# Editing a minibinder against a secretion sorting domain

The target, a secretion system C-terminal sorting domain-containing protein from the FCB group: MTWSRRKVRVAIRAVFPNPAKSSATICYSVAETGEYDLEIYDITGRRITTLNSGSIASGNYTAVWDISSSSGSVIPNGVFFVRLHGCGETAVQNFVVLK

The starting design, a helical minibinder of 94 residues: DLLDKLSKEEKEKVIKLIRASIKKNEKLLKLVKPSYKKVRKELEKIISILKRMIKKLKNGESVDDSETAFFYLMGGMDESQQKEFEELIKRANQ

Predicted complex (target, then binder):
Amino acid sequence: MTWSRRKVRVAIRAVFPNPAKSSATICYSVAETGEYDLEIYDITGRRITTLNSGSIASGNYTAVWDISSSSGSVIPNGVFFVRLHGCGETAVQNFVVLK
Amino acid sequence: DLLDKLSKEEKEKVIKLIRASIKKNEKLLKLVKPSYKKVRKELEKIISILKRMIKKLKNGESVDDSETAFFYLMGGMDESQQKEFEELIKRANQ
């Protein structure tokens, strides 16, 4: 874990609804254009899915996690966290899934 | 360990951040019916670890880096709280 400070930040501004049922909306921001990953993890630290990855221009964004998707494994009720990482910066936020 | 070098003032600031995280997770726990046993157990585990960290900090005991990482990842700090925590850690470990 690198504990360096920069003037430029990443942030997860909100995750709603919390608890989430069928979907969770993640409001996030990046201050510096660069390469980022926005990922969902379970409480054990296992990556569940990637919501966005690649070059992201500075700005404010939203992403939606479709918890009820039929394309993957059934998402269990539990505590999760979303992680935005890139350009040497990390932001995280926990939230709860209750279907 | 990262928290070992905190001044008394910095330790109090970290305790305040951990308390805010506990309150947030307790608020979430209130929204979860008792029948959701797994979710309640996970939230209670988070709260328990955070309370133990406060006790260690108050008693002058060492908090290991795995507990610190858990707080950072699972504590639910907002943007300003996360920045404050990162700055405290950086200053203490220069």
């Amino acid at each position: 874990m690198t504990w360096s400070r920069r003037k430029v930040r990443v942030a997860i501004r909100a995750v709603f609804p919390n608890p989430a049922k069928s979907s969770a909306t993640i409001c996030y921001s990046v201050a510096e254009t660069g390469e980022y990953d926005l990922e969902i993890y379970d409480i054990t630290g296992r990556r569940i899915t990637t919501l966005n990855s690649g070059s992201i221009a500075s700005g404010n964004y939203t992403a939606v996690w479709d918890i009820s998707s039929s394309s993957g494994s059934v998402i269990p009720n539990g505590v999760f966290f979303v992680r935005l990482h890139g350009c040497g910066e990390t932001a995280v936020q926990n939230f709860v899934v209750l279907k | 360990d990262l928290l070992d070098k905190l001044s008394k003032e910095e330790k109090e600031k970290v305790i305040k951040l951990i308390r805010a995280s506990i309150k947030k997770n307790e608020k979430l726990l209130k929204l979860v019916k008792p029948s959701y046993k797994k979710v309640r157990k996970e939230l209670e585990k988070i709260i328990s670890i955070l309370k133990r960290m406060i006790k260690k900090l108050k008693n002058g005991e060492s908090v290991d880096d795995s507990e610190t990482a858990f707080f950072y990842l699972m504590g639910g700090m907002d943007e300003s709280q996360q920045k404050e925590f990162e700055e405290l850690i950086k200053r203490a470990n220069q």

The site ran across the target's strands and adjoining loops, mixing hydrophobic side chains (Ile43, Val79, Phe81, Val96, Leu98) with polar groups (Asn77, Thr90, Gln93, Asn94). All four binder helices reached the target. Nothing was measured in a lab: both the structures and the effect of each edit were computed. Each mutant was compared with its parent, the best design up to that point.

1. Leu31Phe and Asp78Ser together weakened predicted binding. In the binder's first helix, Phe31 lay against the target's Pro19 just as leucine had, so the larger ring found no new partner. In a binder loop, Ser78 gave up the aspartate's faint contact with the target's Gln93. Either edit could have been responsible, and the starting design remained the parent.

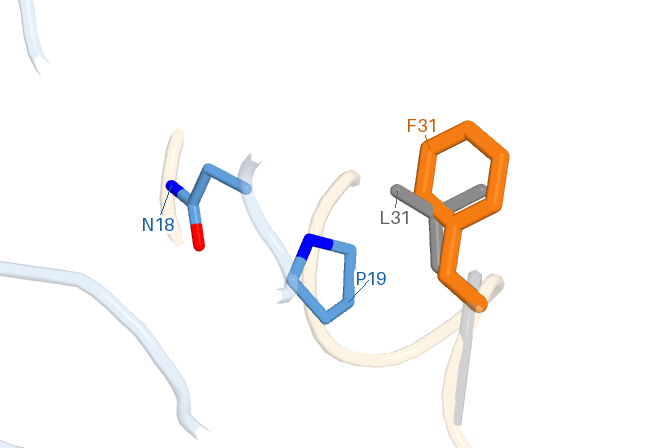
Leu31Phe beside the target's Asn18 and Pro19, with the old side chain in gray, the new one in orange and target residues in blue. Here and below, any dashes link polar atoms that lie close in one sampled model; the text follows the consensus of the predictions, so the two can differ.

2. Predicted binding by the Lys83Gln mutant surpassed that of the parent. The lysine, in the fourth helix, had made no lasting contact with the target, and the glutamine only grazed the target's Arg6. That seems too little to explain the gain, which may have come from removing a positive charge near an arginine-rich stretch of the target. This mutant became the parent.

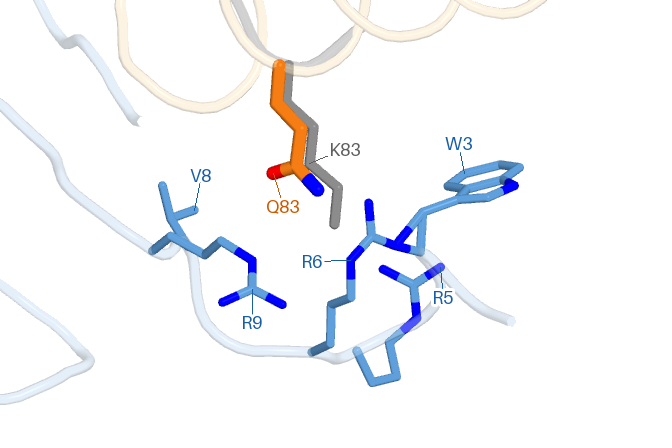
Lys83Gln with the target's Trp3, Arg5, Arg6, Val8 and Arg9.

3. The Leu28Phe mutant was expected to bind far more weakly than the parent. From the first helix, Leu28 had nestled against the target's Asn18, Pro19 and Val96. With phenylalanine there, the binder could not be placed reliably, so no new contacts could be read. A rigid ring was probably too bulky for a space that suited leucine.

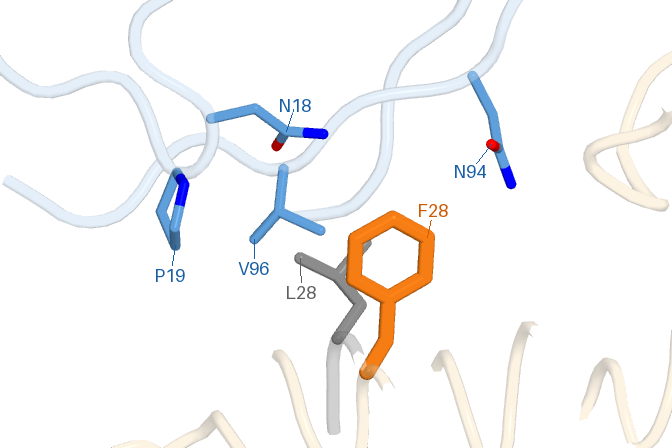
Leu28Phe among the target's Asn18, Pro19, Asn94 and Val96.

4. Given Asp78Gln and Gln82Arg, the binder was predicted to bind much worse. Gln82, in the fourth helix, had hydrogen-bonded to the target backbone at Thr90 and Val92, whereas arginine merely brushed Thr90. Gln78 lost the light touch on the target's Gln93. The binder shifted, gaining contacts through its Lys24 and Met77 but losing the hold of its Tyr72 on the target's Thr90 and Val92, and of its Met74 on Ile43. The lost backbone bonds were a plausible cause, though the two edits could not be separated.

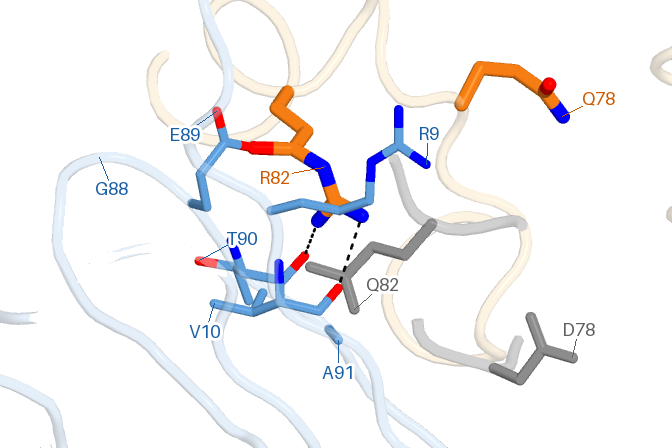
Gln82Arg and Asp78Gln, with the old binder laid onto the new pose, near the target's Arg9, Val10 and Gly88 through Ala91.

5. Modelled binding by the Gln82Asn mutant trailed that of the parent. Asparagine offers the same amide as glutamine on a side chain one carbon shorter. It kept the hydrogen bond to the target's Val92 backbone but lost the one to Thr90, suggesting that in this pose the extra reach was needed to serve both. The parent kept Gln82.

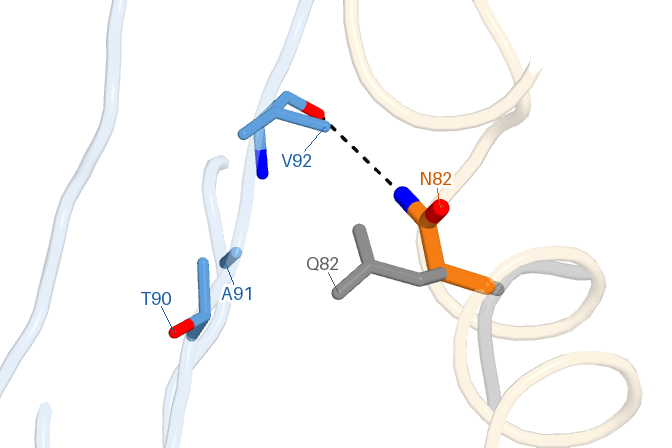
Gln82Asn beside the target's Thr90, Ala91 and Val92.

6. Lys38Met gave a mutant expected to show far weaker binding than the parent. From the second helix, Lys38 had donated a hydrogen bond to the backbone of the target's Asn77. Methionine is similarly long but has no donor, and it made no stable contact. The binder's Tyr36 came to rest on Asn77, which apparently did not make up for the missing bond.

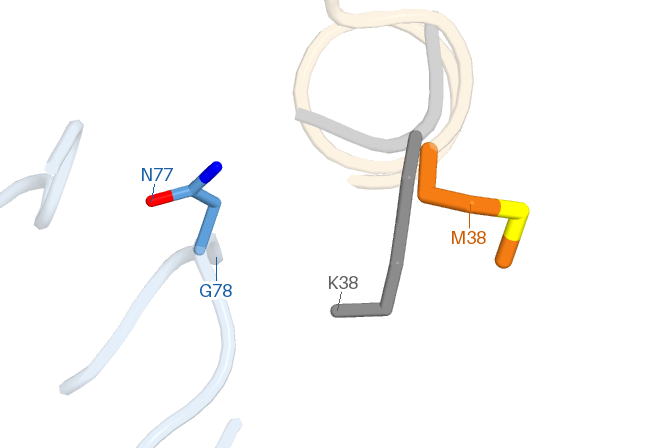
Lys38Met near the target's Asn77 and Gly78.

7. With Gln83Ala, the binder was predicted to bind about as well as before. Alanine dropped the glancing contact with the target's Arg6 at no evident cost. This supported the idea that the earlier gain at position 83 came from losing lysine more than from anything glutamine supplied. Gln83 stayed in the parent.

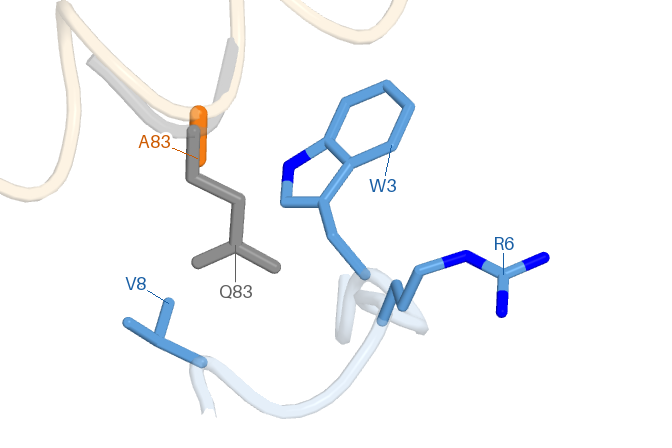
Gln83Ala with the target's Trp3, Arg6 and Val8.

8. Computed binding by the Leu43Phe and Glu87Ala mutant fell far behind that of the parent. The binder's Leu43, in the second helix, had sat against the target's Val79 and Val96, while Glu87, in the fourth, had scarcely reached the target's Arg6. The mutant had no dependable binding arrangement. Crowding the two valines with a ring seemed the likelier problem, but the loss of an acid near the target's arginines could also have contributed.

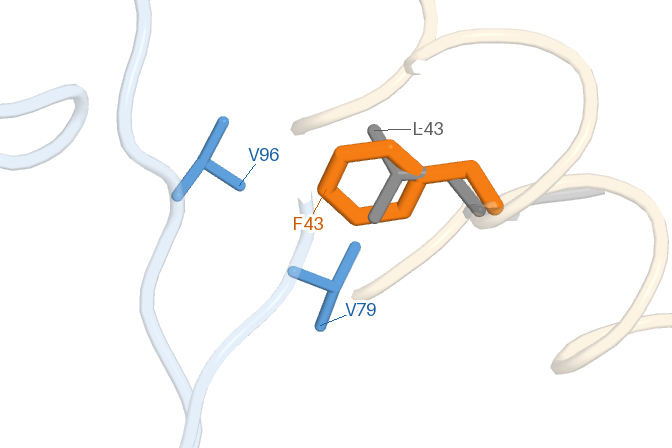
Leu43Phe next to the target's Val79 and Val96.

9. The mutant carrying Glu42Asn and Ile46Leu was expected to bind much more weakly. Both original residues, a turn apart in the second helix, had packed against the target's Ile43 and Val79, and Glu42 had also hydrogen-bonded to the Val79 backbone. No convincing complex emerged after the edits. Asparagine may have been too short for that bond, or leucine's different branching may have spoiled the fit.

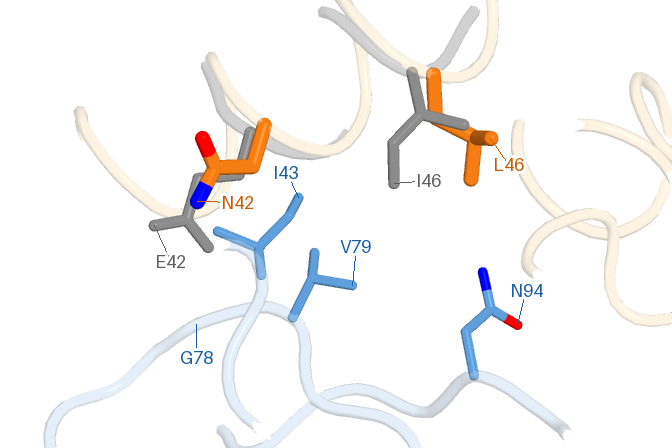
Glu42Asn and Ile46Leu with the target's Ile43, Gly78, Val79 and Asn94.

10. Given Leu73Phe, the binder was predicted to bind worse. Leucine, in the third helix, had leaned on the target's Phe81, and the new ring touched both Phe81 and Val92. The contacts did not explain the decline, but they showed that reaching more of the target need not improve a design. Leu73 was retained.

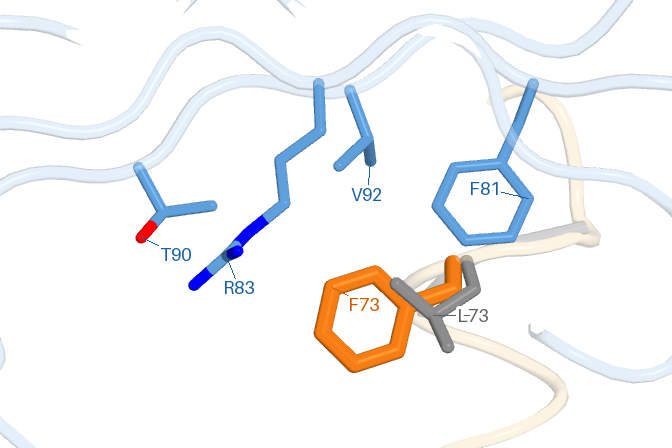
Leu73Phe near the target's Phe81, Arg83, Thr90 and Val92.

11. Predicted binding by the Asn25Leu and Gly76Tyr mutant lagged far behind the parent's. Asn25, in the first helix, had hydrogen-bonded to the target's Asn94, and Gly76, in the third, had lain just within reach of Gln93 and Asn94. The mutant's position on the target was too uncertain to interpret. Leucine cannot make that side-chain bond, and tyrosine adds great bulk where there had been none, so either could have disrupted this polar patch.

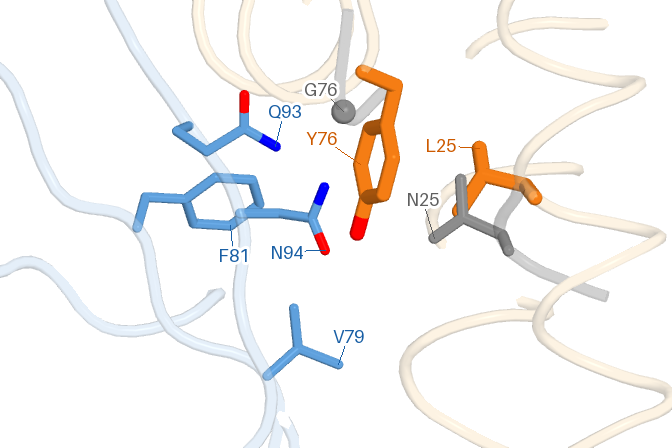
Gly76Tyr and Asn25Leu around the target's Val79, Phe81, Gln93 and Asn94.

12. The Thr68Lys and Glu86Asn mutant was expected to bind more strongly than the parent. In the fourth helix, Glu86 had sat close to the target's Glu89, a like charge. Asparagine removed that pairing and hydrogen-bonded to the target's Thr90 backbone. In the third helix, Lys68 lay against the target's Thr44, where threonine had found no steady partner. The binder also shifted: its Glu67 formed a salt bridge with the target's Arg83 and its Phe71 settled on Tyr41 and Phe81, while its Leu28 left Pro19 and its Tyr72 left Thr90 and Val92. Both edits were carried forward.

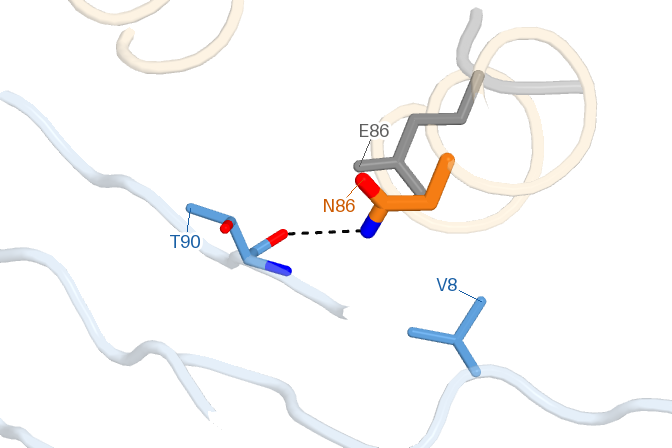
Glu86Asn with the target's Val8 and Thr90.

13. With Phe71His and Gln82Asn, the binder was predicted to bind better again. His71, a smaller and more polar ring in the third helix, kept the packing on the target's Tyr41 and Phe81 but let go of Arg83 and Val92. Gln82 had by now been bonding only to the target's Val92 backbone, with Asn86 serving Thr90, which may be why shortening it no longer cost a bond. The binder's Asn86 and Lys90 also packed against the target's Glu89, although Lys90 came near the like-charged Arg9. Neither edit could be credited alone, and both entered the parent.

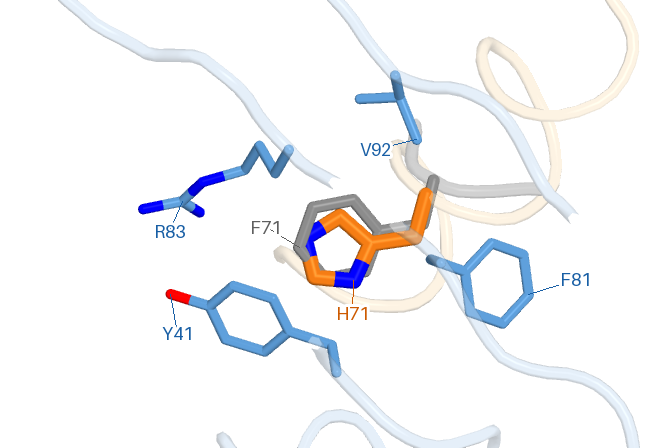
Phe71His among the target's Tyr41, Phe81, Arg83 and Val92.

14. Modelled binding by the Met77Asn and Gln83Tyr mutant fell well short of the parent's. Met77, in the loop before the fourth helix, had used its backbone to hydrogen-bond to the target's Gln93, and Gln83 had come to pack on the target's Val8. Neither replacement held a lasting contact, and the binder adopted a different pose. An altered loop or the bulk of tyrosine might have displaced it.

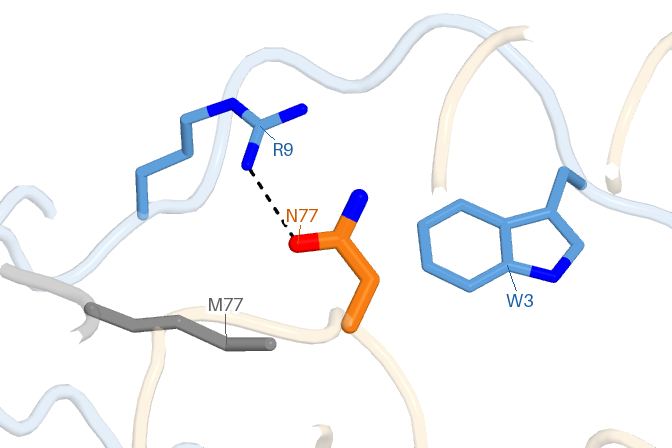
Met77Asn, with the old binder laid onto the new pose, near the target's Trp3 and Arg9.

15. The Lys45Gln mutant was expected to bind on par with the parent. Both side chains, projecting from the second helix, only skimmed the target's Ile43. The charge at this peripheral position seemed to matter little, and the parent kept its lysine.

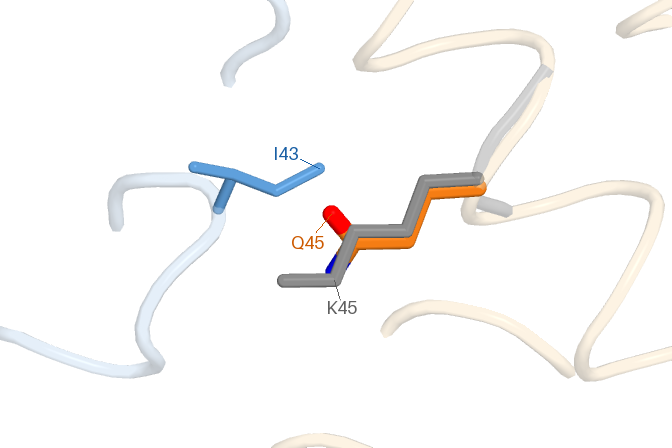
Lys45Gln beside the target's Ile43.

16. Given Lys68Val, the binder was predicted to bind much as before. Valine traded the lysine's packing on the target's Thr44 for light touches on Ile43, Thr44 and Gly45. Neither length nor positive charge seemed essential here. That hinted that Glu86Asn had mattered more in mutant 12, though it was never tried alone. Lys68 was retained.

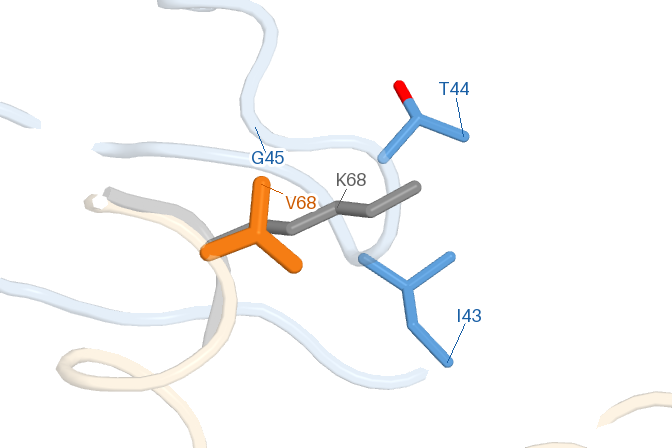
Lys68Val with the target's Ile43, Thr44 and Gly45.

17. Computed binding by the Met77Glu mutant trailed the parent's by a wide margin. The backbone bond to the target's Gln93 disappeared, and glutamate only grazed the target's Gly88. As the binder shifted, its Leu28 regained the target's Asn18 and Pro19, but its Glu67, Lys68 and His71 lost Arg83, Thr44 and Tyr41, respectively. Glutamate has the same backbone groups as methionine, so the hydrophobic side chain may have been what held the loop in place. That would also fit the result with asparagine.

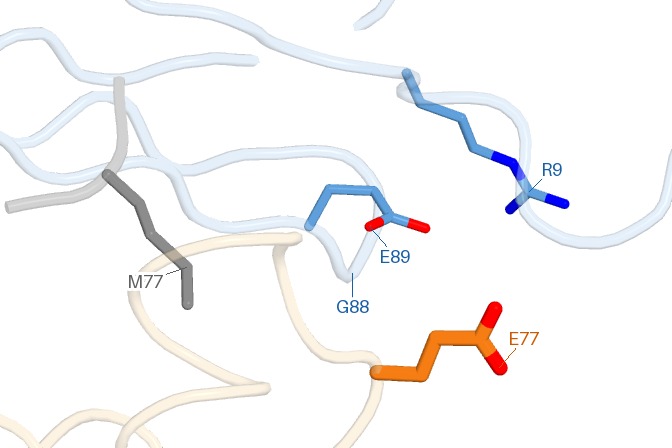
Met77Glu, with the old binder laid onto the new pose, near the target's Arg9, Gly88 and Glu89.

The best design was mutant 13, which carried Thr68Lys, Phe71His, Gln82Asn, Lys83Gln and Glu86Asn. It was predicted to bind far better than the starting design, with a confidently modelled interface.

Its sequence: DLLDKLSKEEKEKVIKLIRASIKKNEKLLKLVKPSYKKVRKELEKIISILKRMIKKLKNGESVDDSEKAFHYLMGGMDESQNQEFNELIKRANQ

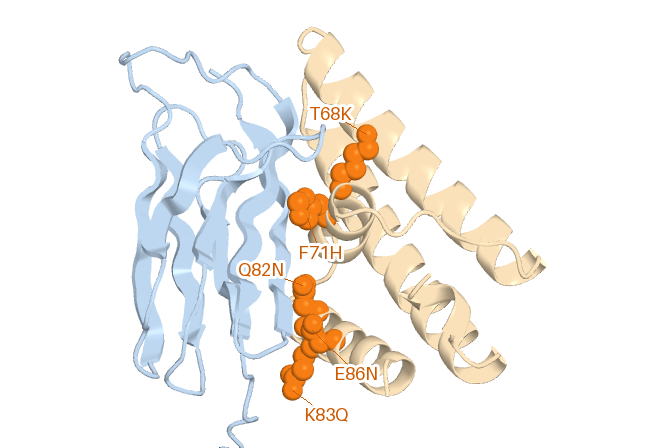
The final complex, with the target in pale blue, the binder in pale orange and the side chains that differ from the start as orange spheres.

On the target's hydrophobic surface, the predictions favored keeping medium-sized aliphatic side chains: the binder's Leu28, Leu43 and Ile46 against the target's Val96, Val79 and Ile43. Every mutant that replaced a leucine with phenylalanine fared worse, including those with no other edit, at 28 and 73. The best design did use rings on the target's Tyr41 and Phe81, through its His71 and Tyr72, with Glu67 pairing with the target's Arg83 nearby.

They also favored hydrogen bonds to the target's exposed backbone: from the binder's Lys38 to Asn77, Glu42 to Val79, Asn82 to Val92 and Asn86 to Thr90. The preferred amide length at 82 appeared to depend on the pose and its neighbors. Around the target's Gln93 and Asn94, the favored binder kept polar Lys24 and Asn25, a small Gly76 and methionine at 77. Positions 45 and 68 tolerated the alternatives tried, and 83 accepted glutamine or alanine. The features to avoid, by these predictions, were extra bulk at snug contacts, a polar side chain at 77, lysine at 83 and, less certainly, an acid at 86 facing the target's Glu89.